# Designing a nanobody against the ParE toxin of Micrococcales

The target was the plasmid stabilization system protein ParE from Micrococcales, the toxin half of a bacterial toxin–antitoxin pair. The binder was a nanobody. Every structure and outcome below was computed, not measured: the effects are plausible predictions from a structural model, and nobody has verified them.

The site poses a mixed chemical problem. Its helices offer greasy residues (V12, L15, I19, V37, I41) interleaved with charged ones (D16, R34, D42). Beside them, a strand carries R4, G6 and F7, close to K85, I86 and V87. A binder has to bury oily surface here without leaving the charges unanswered.

Target sequence: MTLRVGFHPDAVRELDDAIQWYDQGGQLRGARFRTDVNRVIDRLLEWPESAETIPDAPAGRVFRHAKVPHSHYRLVYYLTDEAVKIVAIAHERRMPLYWSGRD

Starting nanobody: QVQLQESGGGLVQAGGSLRLSCAASRSIFWLMVVNWYRQPPGMQRELVATIKFIVDFNYADSVKGRFTISRDRARNTVYLQMNSLKPEDTGVYYCNAQLELFGKDEEEDYWGQGTQVTVSS

Computed backbone of the complex, before any changes:
């Protein structure tokens, strides 16, 4: 009934890097970013198909992205019957689909 | 690498309360599934409580209604509030943190050193 949350190792690294970046702007900035990421994930666990689909993504999966408020990042994910699979914490200036080789 | 440090254990009379803390060395801790285990004297380690991500809590039947697991993301800390303690709650309490990864065959799995809880009659 409840979906699990799984992460690609590269997404974990990206998330850690993003938090460190925001912490340089003040400790409250990193804490706020973590809170906003949590809220996005909570929403996806409740409404897994609520985020926009990503066109031109690799065949065989429907990739979606959800904006993290007050930030330059989006969560990129796909769904299985059992889980929300987070493939990237993508900065909006990164090359489109740079994460497409992650499975 | 994530290092976990438990604290808050001690000696308490039956009916009393303790709050255990599990502090982590890395900010990634807030994404991890965190478990509290306990090992009673001369017995196997047993699962007490789990907090998955944000809203998914689970408790062993023996502690339901008495123990509450919670997370303070700003402090990279998970708590176990233990109320109405009984002598059978005596044991070494361990914090365990796991991160579910895909695209690899391994999970990351970390343990603290444990903190002693002793409940006297």
């Amino acid at each position: 009934m409840t979906l699990r949350v799984g992460f690609h190792p590269d997404a974990v690294r990206e998330l850690d890097d993003a938090i460190q970046w925001y912490d340089q702007g003040g400790q409250l900035r990193g804490a706020r970013f973590r809170t906003d990421v949590n809220r996005v994930i909570d929403r996806l666990l409740e409404w897994p198909e609520s985020a926009e689909t990503i066109p031109d993504a690799p065949a065989g999966r429907v990739f979606r992205h959800a904006k993290v408020p007050h930030s330059h990042y989006r969560l990129v994910y796909y769904l299985t019957d059992e889980a929300v699979k987070i493939v990237a914490i993508a900065h909006e200036r990164r090359m489109p689909l740079y994460w497409s080789g992650r499975d | 690498q994530v290092q976990l440090q438990e604290s808050g254990g001690g000696l308490v009379q039956a009916g009393g309360s303790l709050r255990l803390s599990c502090a982590a060395s890395r900010s990634i801790f807030w994404l991890m599934v965190v478990n509290w285990y306990r090992q009673p004297p001369g017995m196997q380690r047993e699962l007490v409580a789990t907090i998955k991500f944000i809203v998914d809590f689970n408790y062993a039947d023996s502690v339901k209604g008495r123990f509450t697991i919670s997370r303070d993301r700003a402090r990279n800390t998970v708590y176990l509030q233990m109320n109405s303690l009984k002598p059978e709650d005596t044991g070494v309490y361990y914090c365990n943190a796991q991160l579910e990864l895909f695209g690899k065959d391994e999970e990351e799995d970390y343990w603290g050193q444990g903190t002693q809880v002793t409940v006297s009659s």

Residues are numbered sequentially along each chain, so antibody numbering schemes do not apply. In the starting model, the binder's first loop (CDR1) placed W30 and L31 against the helices, while R26 formed a salt bridge with the target's D16. F53 and I54 in the second loop (CDR2) touched I41 and N38. The third loop (CDR3) ran along the strand: L99, L101 and F102 supplied greasy contacts, and E100 formed a salt bridge with R4.

## 1. I28V, F53S and L101P

Binding after I28V, F53S and L101P together was predicted to be weaker, so the starting design remained the best design so far. In that design, the binder's I28 lay on the target's V12, F53 on I41, and L101 on F7 and P9. The model could not place the variant reliably, so its new contacts are unknown. One likely factor is lost greasy surface, since all three replacements were smaller, but the trial cannot divide the blame.

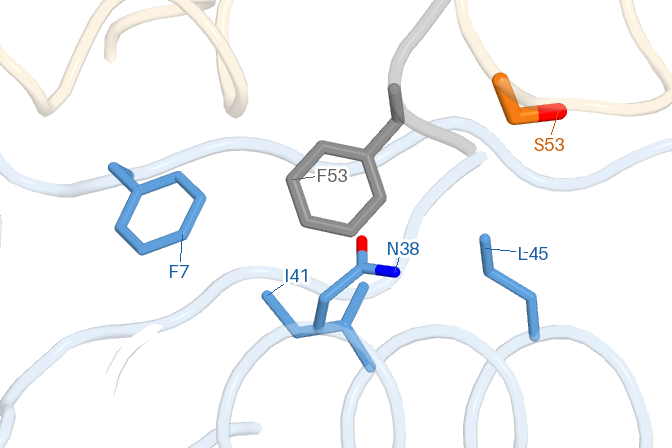
Close-up of F53S, with the old side chain in gray, the new one in orange and the target's F7, N38, I41 and L45 in blue. Here and below, any dashes link polar atoms that lie close in one sampled model; a bond that most other predictions lack is treated as absent in the text.

## 2. L101F and G103L

Swap in L101F and G103L, and the binder was expected to end up weaker; neither replacement was kept. L101 had rested on the target's F7 and P9, and the binder's G103 had only grazed D103 of the target. No dependable pose came back for the variant. Both new side chains were bulkier, so crowding is a reasonable guess, though not one the model could show.

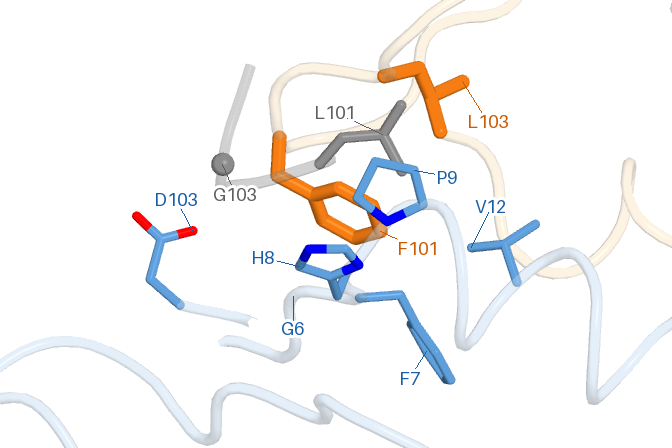
Close-up of L101F and G103L beside the target's G6, F7, H8, P9, V12 and D103.

## 3. L31V, L99F and E100D

Scoring L31V, L99F and E100D suggested poorer binding to the target, and the starting design stayed in place. Before the change, the binder's L31 touched F7 and L15, L99 touched F7 and V12, and E100 paired with R4 while its backbone hydrogen-bonded to F7. The variant's placement was too uncertain to read. E100D preserved the negative charge, but nothing here separated its effect from those of the two greasy replacements.

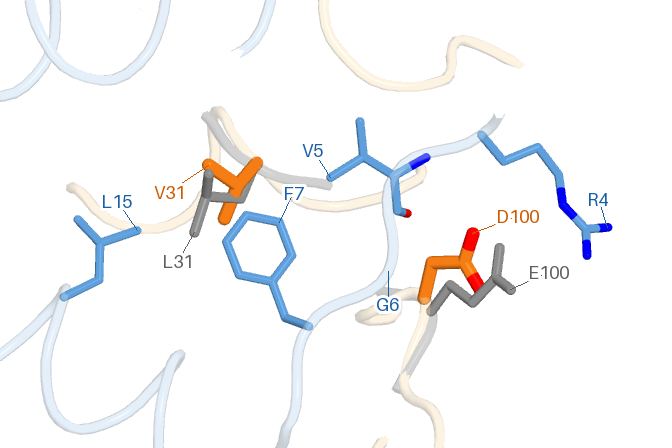
Close-up of L31V and E100D with the target's R4, V5, G6, F7 and L15.

## 4. I28T, E100D and K104S

Binding after I28T, E100D and K104S was predicted to be stronger, and all three were carried forward. T28 kept the binder's contact with the target's V12. D100 kept everything E100 had done: the salt bridge with R4, the contact with G6 and the backbone hydrogen bond with F7. The likely reason it could do so is that aspartate carries the same charge. Position 104 had no steady target contact before or after. Elsewhere, I54 gained a contact with R39 and a backbone hydrogen bond to D42. The gain belongs to the trio, not to any one member.

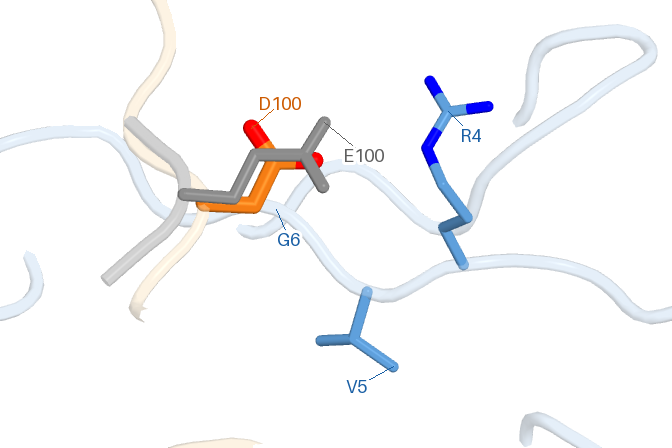
Close-up of E100D with the target's R4, V5 and G6.

## 5. L31R, I54R and F102E

Swap in L31R, I54R and F102E, and the binder was predicted to end up far weaker, so the trial 4 design stood. The binder's F102 had been surrounded by the target's G6, F7, H8, K85, I86 and V87; L31 had covered F7 and L15, and I54 had touched N38 and R39. The variant had no pose worth interpreting. Putting charge where greasy side chains had been buried probably hurt, but the three replacements were not separated.

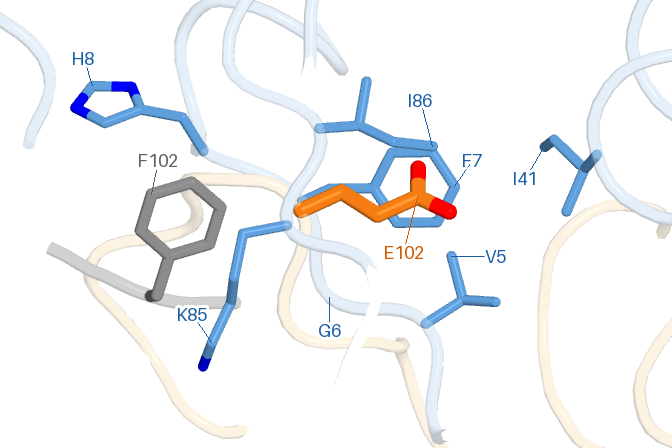
Close-up of F102E, with the variant laid onto the earlier design's pose, near the target's V5, G6, F7, H8, I41, K85 and I86.

## 6. F53Y, I54M and F102M

Scoring F53Y, I54M and F102M suggested much poorer binding to the target, and none was adopted. In the best design so far, the binder's F53 reached V5, I41 and L45, I54 held N38, R39 and D42, and F102 filled its pocket around F7 and V87. The model offered no clear view of what replaced those contacts. F102M removed an aromatic ring from the pocket, a plausible cost, but this trial alone could not say how much of the drop it caused.

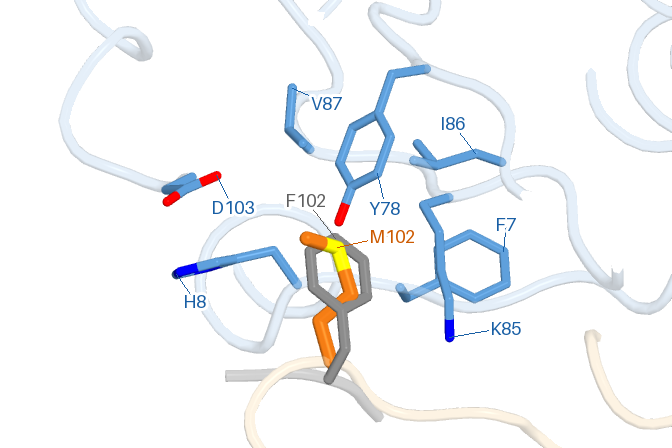
Close-up of F102M among the target's F7, H8, Y78, K85, I86, V87 and D103.

## 7. W30Y and V55L

Binding after W30Y and V55L was predicted to be weaker, and the best design so far was unchanged. The binder's W30 had spread over the target's L15, I19, R34, V37 and N38. Y30 kept I19, R34 and N38 but lost the greasy L15 and V37. V55 had touched D42, whereas L55 made no steady contact, and I54 lost R39. Tyrosine's polar hydroxyl may suit this largely greasy patch poorly, though V55L could share the responsibility.

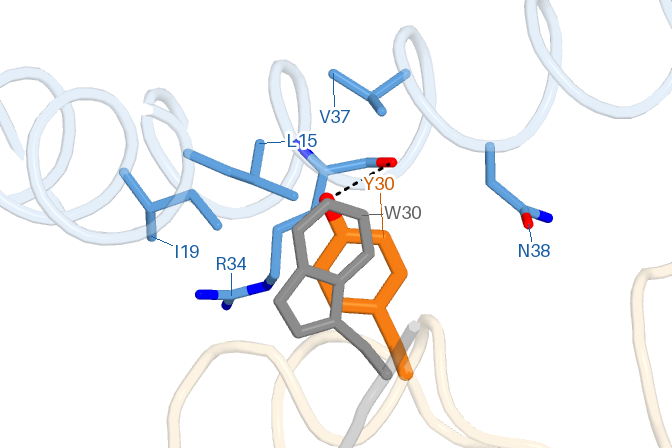
Close-up of W30Y against the target's L15, I19, R34, V37 and N38.

## 8. L101Y and F102V

Swap in L101Y and F102V, and the binder was expected to end up far weaker; both were dropped. The binder's L101 had been in contact with the target's F7. Next to it, F102 had filled the pocket lined by F7, H8, I86 and V87 and shared a backbone hydrogen bond with F7. The variant could not be positioned with any assurance. Valine is much smaller than phenylalanine, so an underfilled pocket is a fair inference, with L101Y as a second suspect.

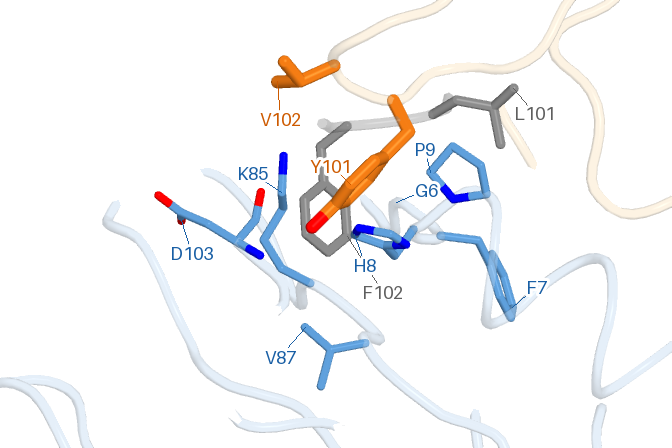
Close-up of L101Y and F102V with the target's G6, F7, H8, P9, K85, V87 and D103.

## 9. F102M

Scoring F102M on its own suggested poorer binding to the target, and F102 was retained. This variant isolated a replacement already seen in trial 6. The binder's F102 had touched G6, F7, H8, K85, I86 and V87 of the target, and the model had no firm answer for where M102 would sit. Methionine is greasy too, so the loss hints that the aromatic ring itself matters. The drop was smaller than in trial 6, which leaves room for a contribution there from F53Y or I54M.

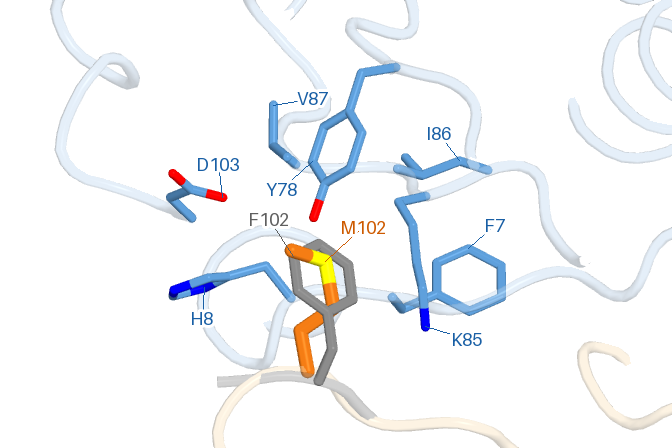
Close-up of F102M with the target's F7, H8, Y78, K85, I86, V87 and D103.

## 10. L31R, V55I and L99F

Binding after L31R, V55I and L99F was predicted to be far weaker, and the trial 4 design held its place. The binder's L31 had covered the target's F7 and L15, V55 had touched D42, and L99 had touched F7. The variant's pose was not reliable enough to show what followed. L31R set a charge against greasy neighbors, the likeliest problem on chemical grounds, but the other two replacements cannot be cleared.

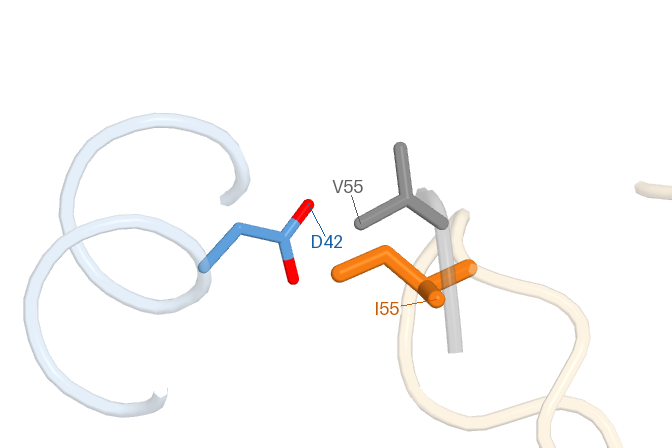
Close-up of V55I, with the variant laid onto the earlier design's pose, near the target's D42.

## 11. W30F and V55G

Swap in W30F and V55G, and the binder was predicted to end up stronger; both were carried forward. F30 kept all five of W30's contacts, with the target's L15, I19, R34, V37 and N38. G55 gave up V55's contact with D42, and I54 lost its contacts with N38 and R39 and its backbone hydrogen bond to D42. In CDR1, S27 gained I19, and T28 gained L15 and D16. Phenylalanine plausibly suits the patch because it is aromatic without a polar group, though V55G may have contributed.

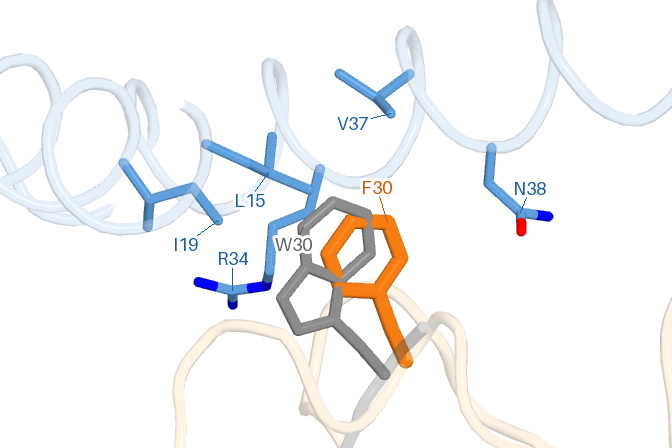
Close-up of W30F against the target's L15, I19, R34, V37 and N38.

## 12. I54P

Scoring I54P suggested essentially unchanged binding to the target, and the replacement was not adopted. The binder's I54 had touched the target's D42 and L45; P54 only skimmed D42. T28 also lost V12, and F30 lost L15. That so little changed in the prediction suggests the contacts at position 54 were worth little in this design.

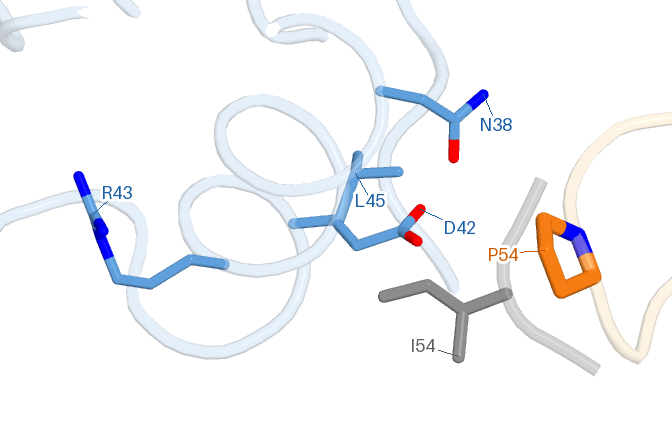
Close-up of I54P near the target's N38, D42, R43 and L45.

## 13. T28M, L31M and L99Y

Binding after T28M, L31M and L99Y was predicted to be far weaker, so the trial 11 design remained the best. Yet most contacts survived: M28 still touched the target's V12 and D16 but not L15, M31 kept F7 and L15, and Y99 kept F7 and V12. The binder's A74 lost a backbone hydrogen bond to R34. These modest losses do not account for so large a drop, and the trial does not show which replacement mattered most.

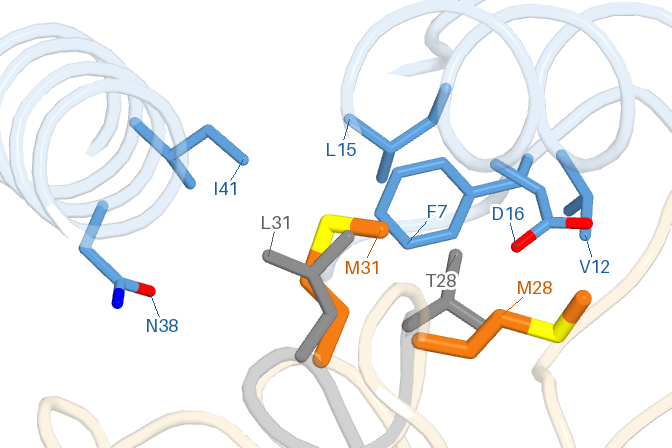
Close-up of T28M and L31M with the target's F7, V12, L15, D16, N38 and I41.

## 14. L101G

Swap in L101G alone, and the binder was expected to end up far weaker; L101 stayed. The binder's leucine had rested on the target's F7 and P9. Glycine has no side chain to cover either, which is the probable reason for the fall. The variant's pose was too doubtful to show whether the rest of the loop moved as well.

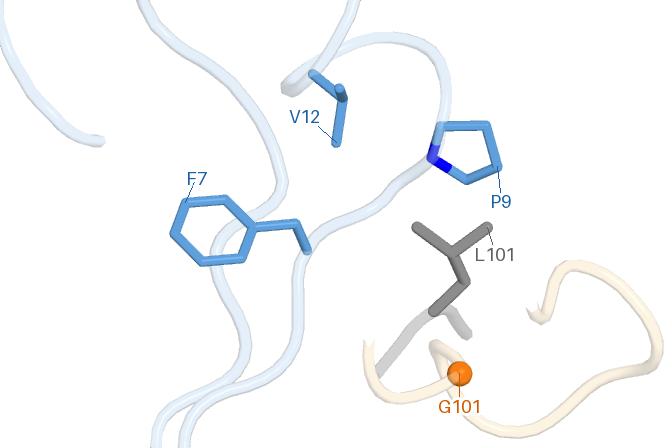
Close-up of L101G with the target's F7, P9 and V12.

## 15. F53R

Scoring F53R suggested better binding to the target, and the replacement was carried forward. The binder's F53 had offered only greasy contact with V5 and I41. R53 kept I41, formed a salt bridge with D42, and hydrogen-bonded to both the side chain and the backbone of N38. The binder's R73 lost its own salt bridge with D42 and its contact with N38. Answering an acid with a positive charge probably helped, and here a single replacement produced the gain.

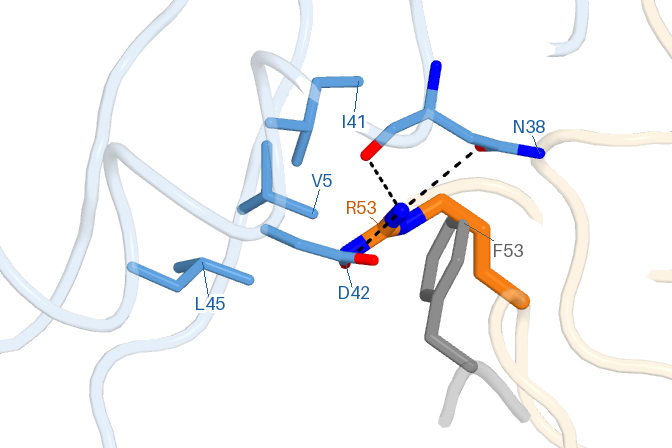
Close-up of F53R, with the old binder laid onto the new pose, near the target's V5, N38, I41, D42 and L45.

## 16. L99P

Binding after L99P was predicted to be far weaker, and L99 was kept. The binder's leucine had touched the target's F7 and V12; P99 held neither steadily. L31 picked up I41, but T28 lost D16, and F30 lost L15 and V37. Proline also restricts the backbone, so a disturbed loop is one plausible explanation for losses beyond position 99.

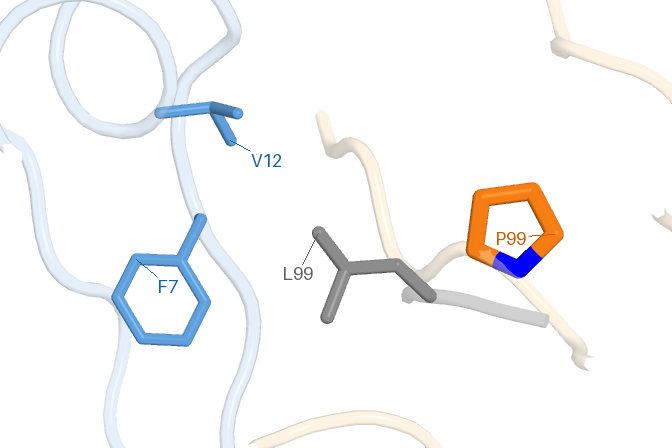
Close-up of L99P with the target's F7 and V12.

## 17. E108G

Swap in E108G, and the binder was predicted to end up far stronger; it became part of the best design so far. Neither E108 nor G108 made a steady contact with the target. The one recorded gain lay in CDR1, where the backbone of S27 formed a hydrogen bond to the target's D16. That alone does not explain so large an improvement, and the cause remains open.

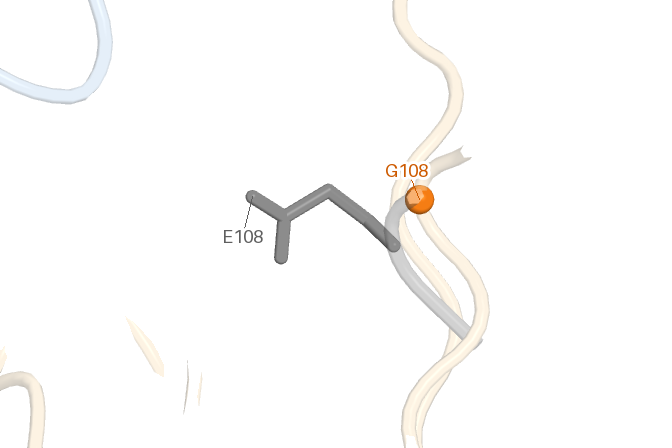
Close-up of E108G, where no target residue is close enough to be drawn.

## 18. S27H, M32Y and V33D

Scoring S27H, M32Y and V33D suggested better binding to the target, and all three were carried forward. H27 kept the backbone hydrogen bond to the target's D16 and the contact with I19, and added Q20, though S27's side-chain hydrogen bond to D16 was gone. Y32 just brushed V12, D33 had no steady contact, and L99 lost V12. The larger histidine covers more of the helix, a likely benefit, but the other two replacements could also have helped.

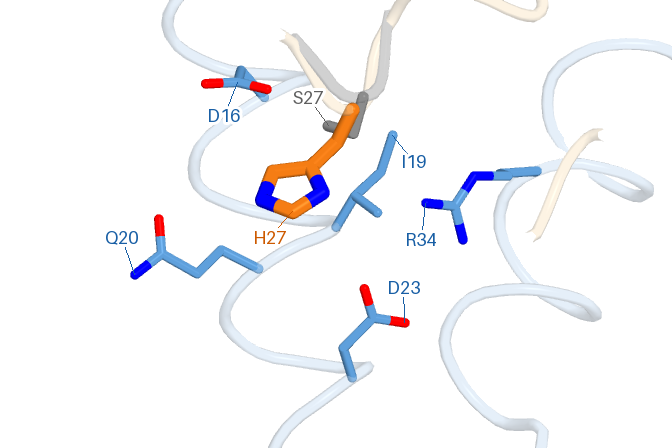
Close-up of S27H with the target's D16, I19, Q20, D23 and R34.

## 19. F57T

Binding after F57T was predicted to be about the same, and the replacement was not carried forward. Neither F57 nor T57 had a steady contact with the target, which fits the flat result.

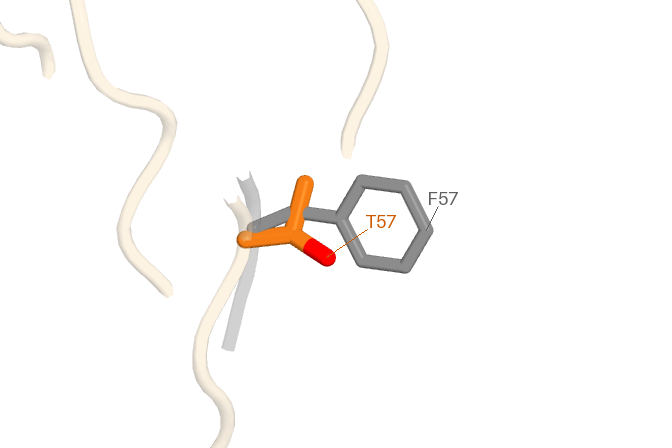
Close-up of F57T, where no target residue is close enough to be drawn.

## The best design overall

The trial 18 design finished as the best, with far stronger predicted binding than the starting nanobody and a confidently modelled interface. It carried S27H, I28T, W30F, M32Y, V33D, F53R, V55G, E100D, K104S and E108G.

Final nanobody: QVQLQESGGGLVQAGGSLRLSCAASRHTFFLYDVNWYRQPPGMQRELVATIKRIGDFNYADSVKGRFTISRDRARNTVYLQMNSLKPEDTGVYYCNAQLDLFGSDEEGDYWGQGTQVTVSS

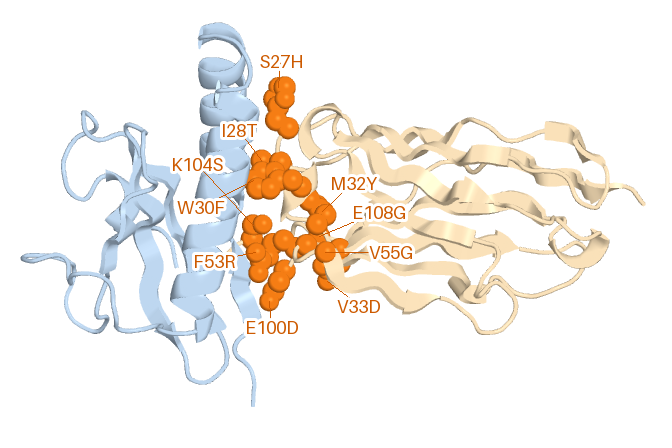
The whole final complex, with the target in pale blue, the binder in pale orange and the side chains that differ from the start as orange spheres.

## What this site wants from a binder

The predictions favor a greasy CDR3 with one acid in it. Position 102 calls for phenylalanine in the pocket around the target's F7, I86 and V87: methionine alone weakened predicted binding, and valine and glutamate appeared only in losing combinations. Positions 99 and 101 favor leucine. L99P and L101G each caused a large predicted loss alone, while aromatic replacements at either position occurred only in losing groups. Position 100 needs a negative charge for R4, and aspartate kept every contact glutamate made.

In CDR1, position 30 favors an aromatic side chain without a polar group, on the evidence of phenylalanine and tyrosine, each tested alongside a change at 55. Leucine is the safest choice at 31, since valine, methionine and arginine all featured in losing combinations, though none was tested alone. R26, never varied, held a salt bridge with D16 in both the first and last designs. Threonine at 28 and histidine at 27 both arrived in improving groups, so their individual worth is uncertain.

In CDR2, the clearest lesson is arginine at 53, which answers D42 and N38. Position 54 appears tolerant of proline, and position 57 of threonine. Away from the contacts, glycine at 108 is strongly favored for reasons the model does not reveal.

What to avoid follows from this: charge or lost bulk in the F102 pocket, proline or glycine in the leucine positions of CDR3, and the assumption that a residue without target contacts cannot matter.